# Swapping residues in a nanobody against a tRNA synthetase domain

The target is an aminoacyl-tRNA synthetase class I anticodon-binding domain-containing protein: MVPLVQERIKTLADVIALVDFFFQEDISYEPEMLIGKKMTAAESLEALRRAYETVAELPSFDEGTLETALRNLAEELGLKAGQLFGIIRVAITGKKVAPPLFGTMANLGRERTLARMEKALKLLEQLAK

The starting nanobody, numbered sequentially along its chain: QVQLVESGGGLVQAGGSLRLSCAASGRTFDIQATGWFRQAPGKEREFVAAIWSFGGRTYYADSVKGRFTISRDNAKNTVYLQMNSLKPEDTAVYYCAADLNGETPEDILEDADYWGQGTQVTVSS

The predicted pose of the binder on its target:
């Protein structure tokens, strides 16, 4: 039982890594998905703008650094962590249910993560008008 | 928009087993994670087990590891908690919670919008 379960865990992790690699292309989703839980479009835009600035300036782009910085940002903005993370998850994956967020960001890398967030900011700007 | 209906609680002797069910209805596609929490009289609500929709990743409190198993039936939109080798200290009201956004069980406890009404589990010595 244990060896078979461990083998399946390895296989699933390999599939997740392959799926992350395929996120190199543009993603598409309904812009309204970017609106955070119990938030307005304007509040969501400000949160994502602040997240973009935070991510752009990180000294390193690994899971721990990303998580610490973005949890601190949520606290600064007076948001529950899930409110901020949900906006970012949609911005970088186009989905509300997705792989672990900070691992996904680290695997995408800084450049692609910021590019997807920038596109999402433009979509939110249109919604907030 | 999501309703959670718990079932399967009751009275059982120590060493016995129970299976709790949490049936979800409504906009269930958006559920990121489902968790079980419990609260004994005079104590704070505590984490028991959780399962994430993507990949079926599971988490357990140390006090229940090896005895409890969380699982999901996607066709029925139902999450189960199989509780084996029950002890008197497992006596509590068990709550199901569904969360759209969290990355950890602590995020669920802090921010889940959807909670069941709870089901009593009583383990007699």
């Amino acid at each position: 039982m244990v060896p078979l379960v461990q083998e399946r865990i390895k296989t699933l992790a390999d599939v997740i890594a392959l799926v992350d690699f395929f996120f190199q292309e543009d993603i598409s989703y309904e812009p309204e998905m970017l609106i955070g839980k119990k938030m307005t479009a304007a509040e969501s835009l400000e949160a994502l703008r602040r997240a973009y600035e935070t991510v752009a300036e990180l000294p390193s782009f690994d899971e721990g650094t990303l998580e610490t910085a973005l949890r601190n940002l949520a606290e600064e903005l007076g948001l529950k962590a899930g409110q901020l993370f949900g906006i970012i998850r949609v911005a970088i994956t186009g989905k509300k249910v997705a792989p672990p967020l900070f691992g996904t960001m680290a695997n995408l890398g800084r450049e692609r993560t910021l590019a997807r967030m920038e596109k999402a900011l433009k979509l939110l700007e249109q919604l907030a008008k | 928009q999501v309703q959670l209906v718990e079932s399967g609680g009751g009275l059982v002797q120590a060493g016995g087993s129970l299976r709790l069910s949490c049936a979800a209805s409504g906009r269930t596609f958006d559920i990121q994670a489902t968790g079980w929490f419990r609260q004994a009289p005079g104590k704070e609500r505590e984490f028991v087990a959780a399962i994430w929709s993507f990949g079926g990743r599971t988490y357990y409190a140390d006090s229940v590891k090896g005895r409890f198993t969380i699982s999901r039936d996607n066709a029925k939109n139902t999450v189960y908690l199989q509780m084996n080798s029950l002890k008197p200290e497992d006596t509590a009201v068990y709550y199901c919670a569904a969360d759209l956004n969290g990355e950890t069980p602590e995020d669920i406890l802090e921010d889940a919008d959807y909670w069941g009404q709870g089901t009593q589990v009583t383990v007699s010595s």

All structures and binding effects here are computed, not measured.

## E103M

Problem: What happens to binding when the nanobody carries E103M?

Solution: Predicted binding deteriorates sharply, and the mutant has no reliable pose. E103, in CDR3, forms a salt bridge with target R89, hydrogen-bonds to the backbone of target L101, and packs against target F85, P100 and L101. Methionine can pack but has no carboxylate, so the lost polar contacts probably explain the drop. The starting sequence remains the working design.

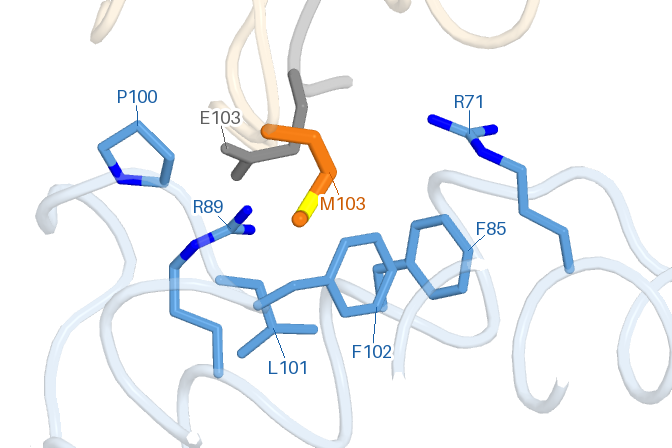
E103M near target F85, R89 and L101, with the old side chain gray, the new one orange and target residues blue. Each close-up shows one of several predicted models, with close polar atoms joined by dashes; some don't hold up in repeat predictions, and the text doesn't count them.

## F54Y

Problem: Is F54Y a good idea or a bad one for binding?

Solution: Neither, really: predicted binding holds steady. In CDR2, F54 rests against target A98 and P99. Tyrosine keeps both contacts and adds target L18, suggesting that the shared ring matters more than the hydroxyl. The working design keeps F54.

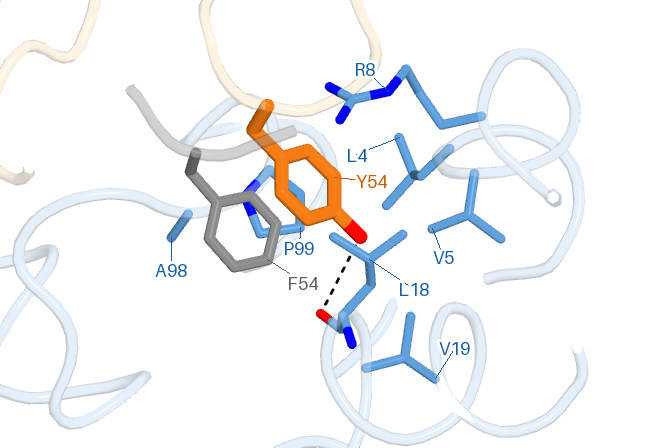
F54Y beside target L18, A98 and P99.

## F54D + R57Y

Problem: Is the F54D + R57Y mutant a stronger binder?

Solution: No, it is predicted to be far weaker, with no dependable pose. These CDR2 residues cover a nonpolar target loop, F54 at A98 and P99, and R57 at P100. Aspartate probably suits that surface poorly, but either swap could be responsible. Both are dropped.

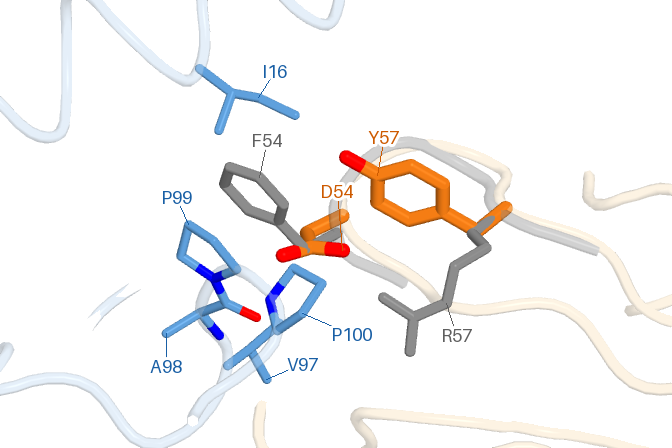
F54D + R57Y laid onto the earlier design's pose, near target A98, P99 and P100.

## F54K

Problem: How would you summarise the binding consequence of F54K?

Solution: Reduced binding, by prediction. Lysine packs against target V97 but gives up the ring's contacts with A98 and P99. A flexible, charged chain seems a poor substitute for a flat aromatic face here, and F54 stays.

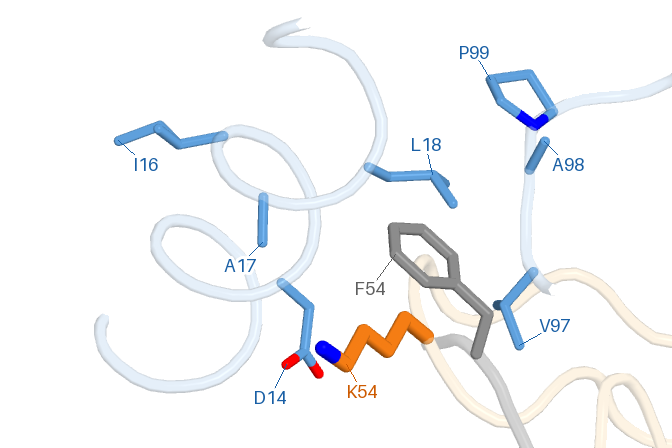
F54K with target V97, A98 and P99.

## F29M

Problem: Is the F29M mutant a weaker or stronger partner for the target?

Solution: Apparently neither, in the model. Both side chains at this CDR1 position only graze target V97. Binder Q32 gains a hydrogen bond to the backbone of target A98, without a clear benefit. The swap is not kept.

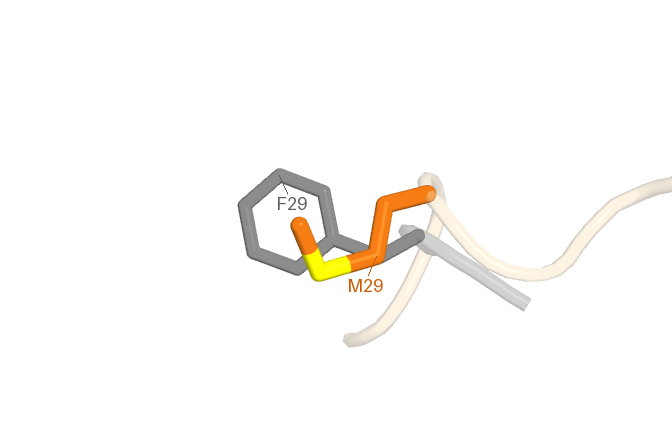
F29M, with no target residue close enough to draw.

## F54E + D111W

Problem: What happens to binding with F54E + D111W?

Solution: Predicted binding falls steeply, and no trustworthy pose emerges. F54E puts a charge where the ring meets target A98 and P99. D111W removes a CDR3 acid that forms a salt bridge with target K37, hydrogen-bonds to it through the binder's backbone, and packs against target K80. Either could be costly, and neither is carried forward.

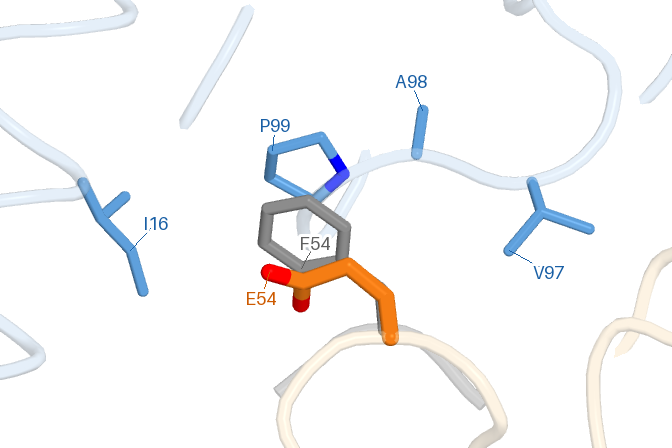
F54E laid onto the earlier design's pose, near target V97, A98 and P99.

## Q32W + E110K

Problem: Q32W + E110K: good idea or bad idea?

Solution: Bad idea by prediction: binding drops and the pose is uncertain. Q32 in CDR1 lightly touches target R89, K96, V97 and A98, while E110 in CDR3 brushes target K80. Tryptophan may crowd the loop, or lysine may repel K80; the pair cannot tell us which. The working design is unchanged.

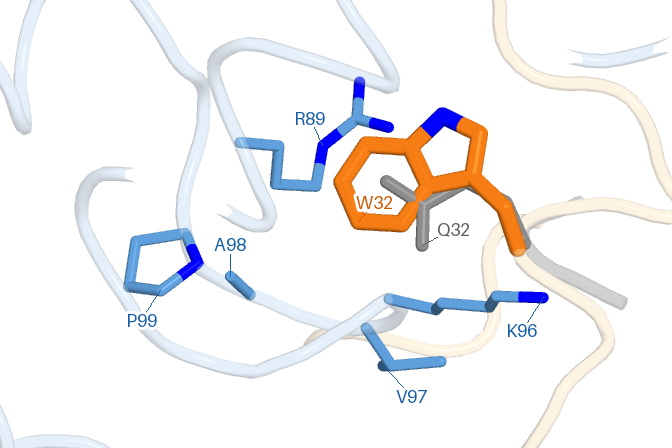
Q32W near target R89, K96, V97 and A98.

## L100E

Problem: Is the L100E mutant a stronger binder?

Solution: Yes, it is predicted to be stronger. Leucine and glutamate at this CDR3 position both make only glancing contact with target R89 and K96, and binder D111 loses its backbone hydrogen bond to target K37. The contacts do not explain the gain, though an acid may suit these positively charged surroundings. L100E enters the working design.

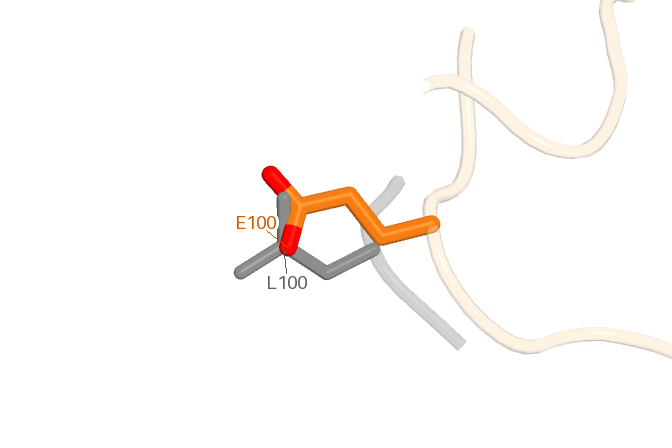
L100E, with no target residue within drawing range.

## F29Y + D113E

Problem: What is the binding consequence of F29Y + D113E?

Solution: Essentially unaltered binding is predicted. Y29 skims target V97 just as phenylalanine does. In CDR3, E113 preserves aspartate's salt bridge with target K37 and also packs against it. Charge seems to count for more than length here. Neither swap is adopted.

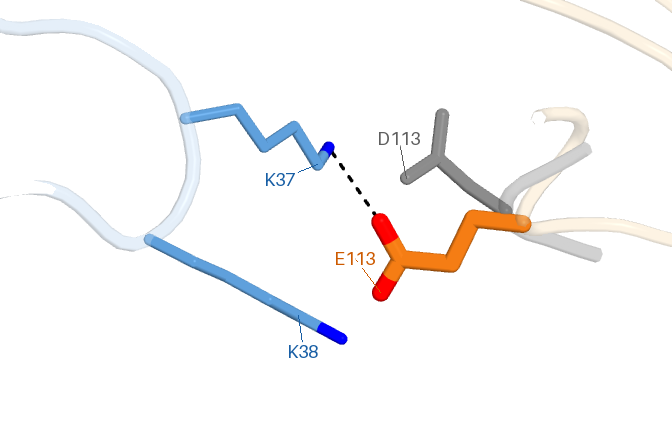
D113E beside target K37 and K38.

## D111E

Problem: Does D111E make a weaker or stronger partner?

Solution: Stronger, the model suggests. In the working design, D111 packs against target K80. Glutamate retains that contact and adds hydrogen bonds to the backbone of target A81 and G82. Its extra methylene probably brings the carboxylate within reach of backbone NH groups in this helical stretch. The working design now carries L100E + D111E.

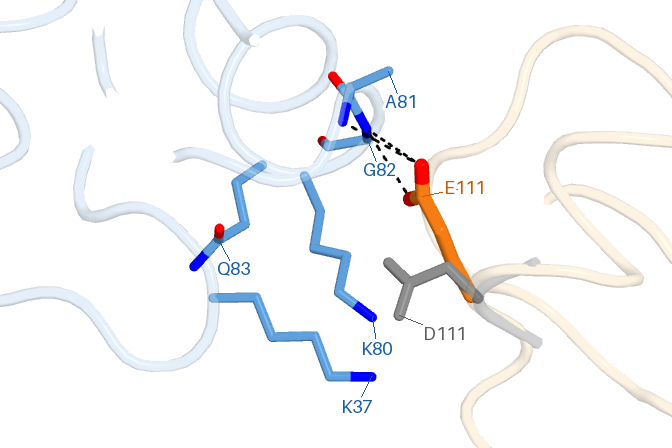
D111E with target K80, A81 and G82.

## I31L + N101H

Problem: What happens to binding when the nanobody carries I31L + N101H?

Solution: Predicted binding deteriorates greatly. Position 31 in CDR1 stays in faint contact with target V97. In CDR3, H101 keeps asparagine's packing against target G82 and its backbone hydrogen bond to target R89, and also meets target G86. However, binder E111 loses its bond to the backbone of target A81. The larger ring may nudge CDR3 out of place, although I31L cannot be cleared. Both swaps are discarded.

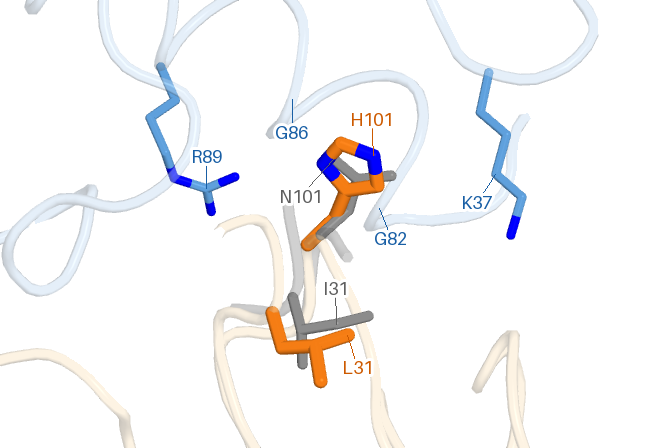
I31L + N101H, with target G82, G86 and R89.

## G55S

Problem: Is G55S a good or a bad idea for binding?

Solution: A bad one, as predicted affinity falls. G55 in CDR2 has no lasting target contact. Serine just brushes target K10, while binder R57 loses its packing against target P100. Glycine may permit a loop shape that serine disfavors, and it stays.

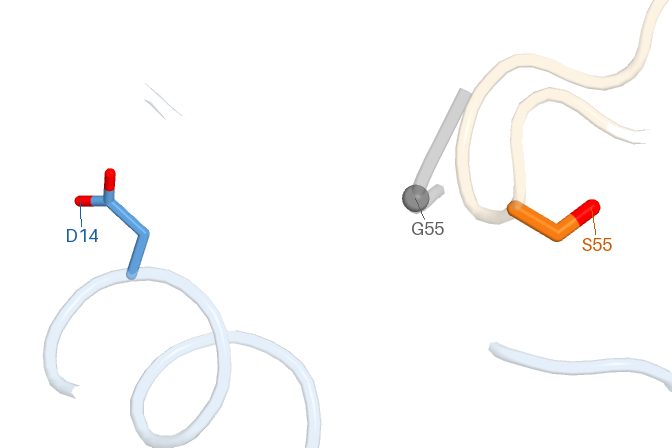
G55S near target D14.

## F29W

Problem: Is the F29W mutant a stronger binder?

Solution: No, it is expected to bind about as well. Even tryptophan only grazes target V97. With methionine and tyrosine also tolerated, position 29 appears to lie at the margin of the interface. The working design retains F29.

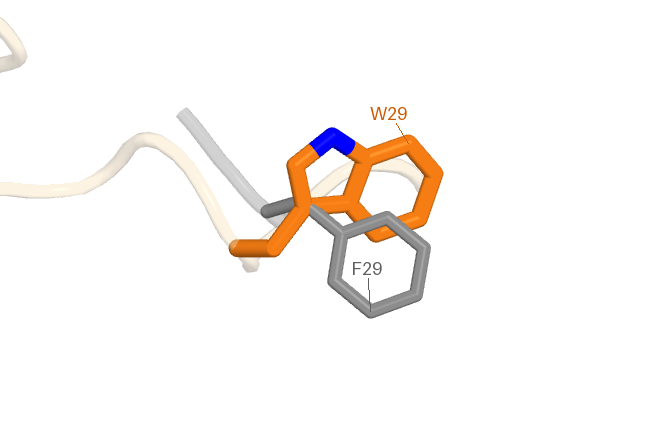
F29W, with no target residue near enough to show.

## F54Y + G102A

Problem: How would you summarise the effect of F54Y + G102A?

Solution: Enhanced binding is predicted. Y54 keeps the ring's contacts with target A98 and P99 and trades target L18 for V97. In CDR3, G102 lightly touches target R89, whereas A102 makes no steady contact. Nearby, binder N101 gains hydrogen bonds to target R89 and the backbone of target G82, and binder E111 now packs against target A81.

Alanine may steady CDR3 by restricting its backbone, but this pair alone cannot assign the credit. Both swaps join the working design.

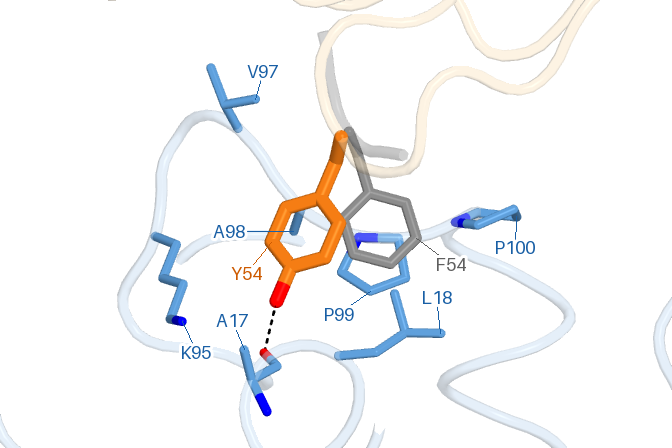
F54Y against target V97, A98 and P99.

## Y54F

Problem: Is the Y54F mutant a weaker or stronger partner?

Solution: Neither, according to the prediction. Phenylalanine returns to target L18 in place of V97 and still covers A98 and P99. Since removing the hydroxyl costs nothing evident, G102A is the likelier source of the previous gain. The working design keeps Y54.

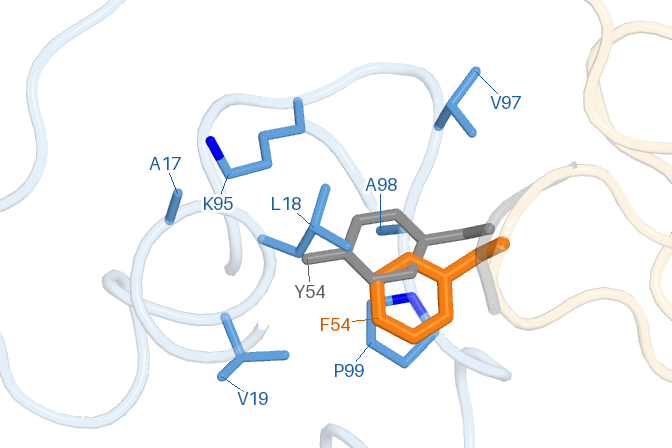
Y54F with target L18, V97, A98 and P99.

## What this target wants

The best design carries F54Y + L100E + G102A + D111E. It has a confidently modelled interface and is predicted to bind far better than the start: QVQLVESGGGLVQAGGSLRLSCAASGRTFDIQATGWFRQAPGKEREFVAAIWSYGGRTYYADSVKGRFTISRDNAKNTVYLQMNSLKPEDTAVYYCAADENAETPEDILEEADYWGQGTQVTVSS

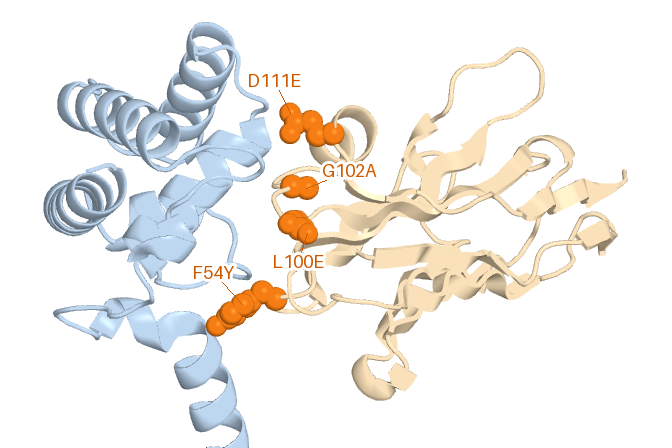
The final complex, with the target pale blue, the binder pale orange and side chains that differ from the start as orange spheres.

The predictions favor an acidic CDR3 facing the target's basic residues. In the final model, binder E103 pairs with target R89, D107 with target R71, and both E100 and D113 with target K37. E103 also bonds to the backbone of target L101 and packs among target F85, L101 and F102. Position 111 does better with glutamate, which reaches the backbone of target A81 and G82, while 113 appears to accept either acid. Binder N101 bonds to target G82 and R89, and alanine seems to serve better than glycine beside it at 102.

Against the nonpolar target loop from V97 to P100, the predictions favor phenylalanine or tyrosine at binder position 54 and glycine at 55, with R57 resting on target P100. Binder Q32 bonds to the backbone of target A98, and position 29 tolerates several large side chains.

They argue against losing the acid at 103, placing a charge at 54, or putting serine at 55. Bulkier residues at 32, 101 and 111, along with I31L, R57Y and E110K, call for caution, though each appears only in a pair of swaps.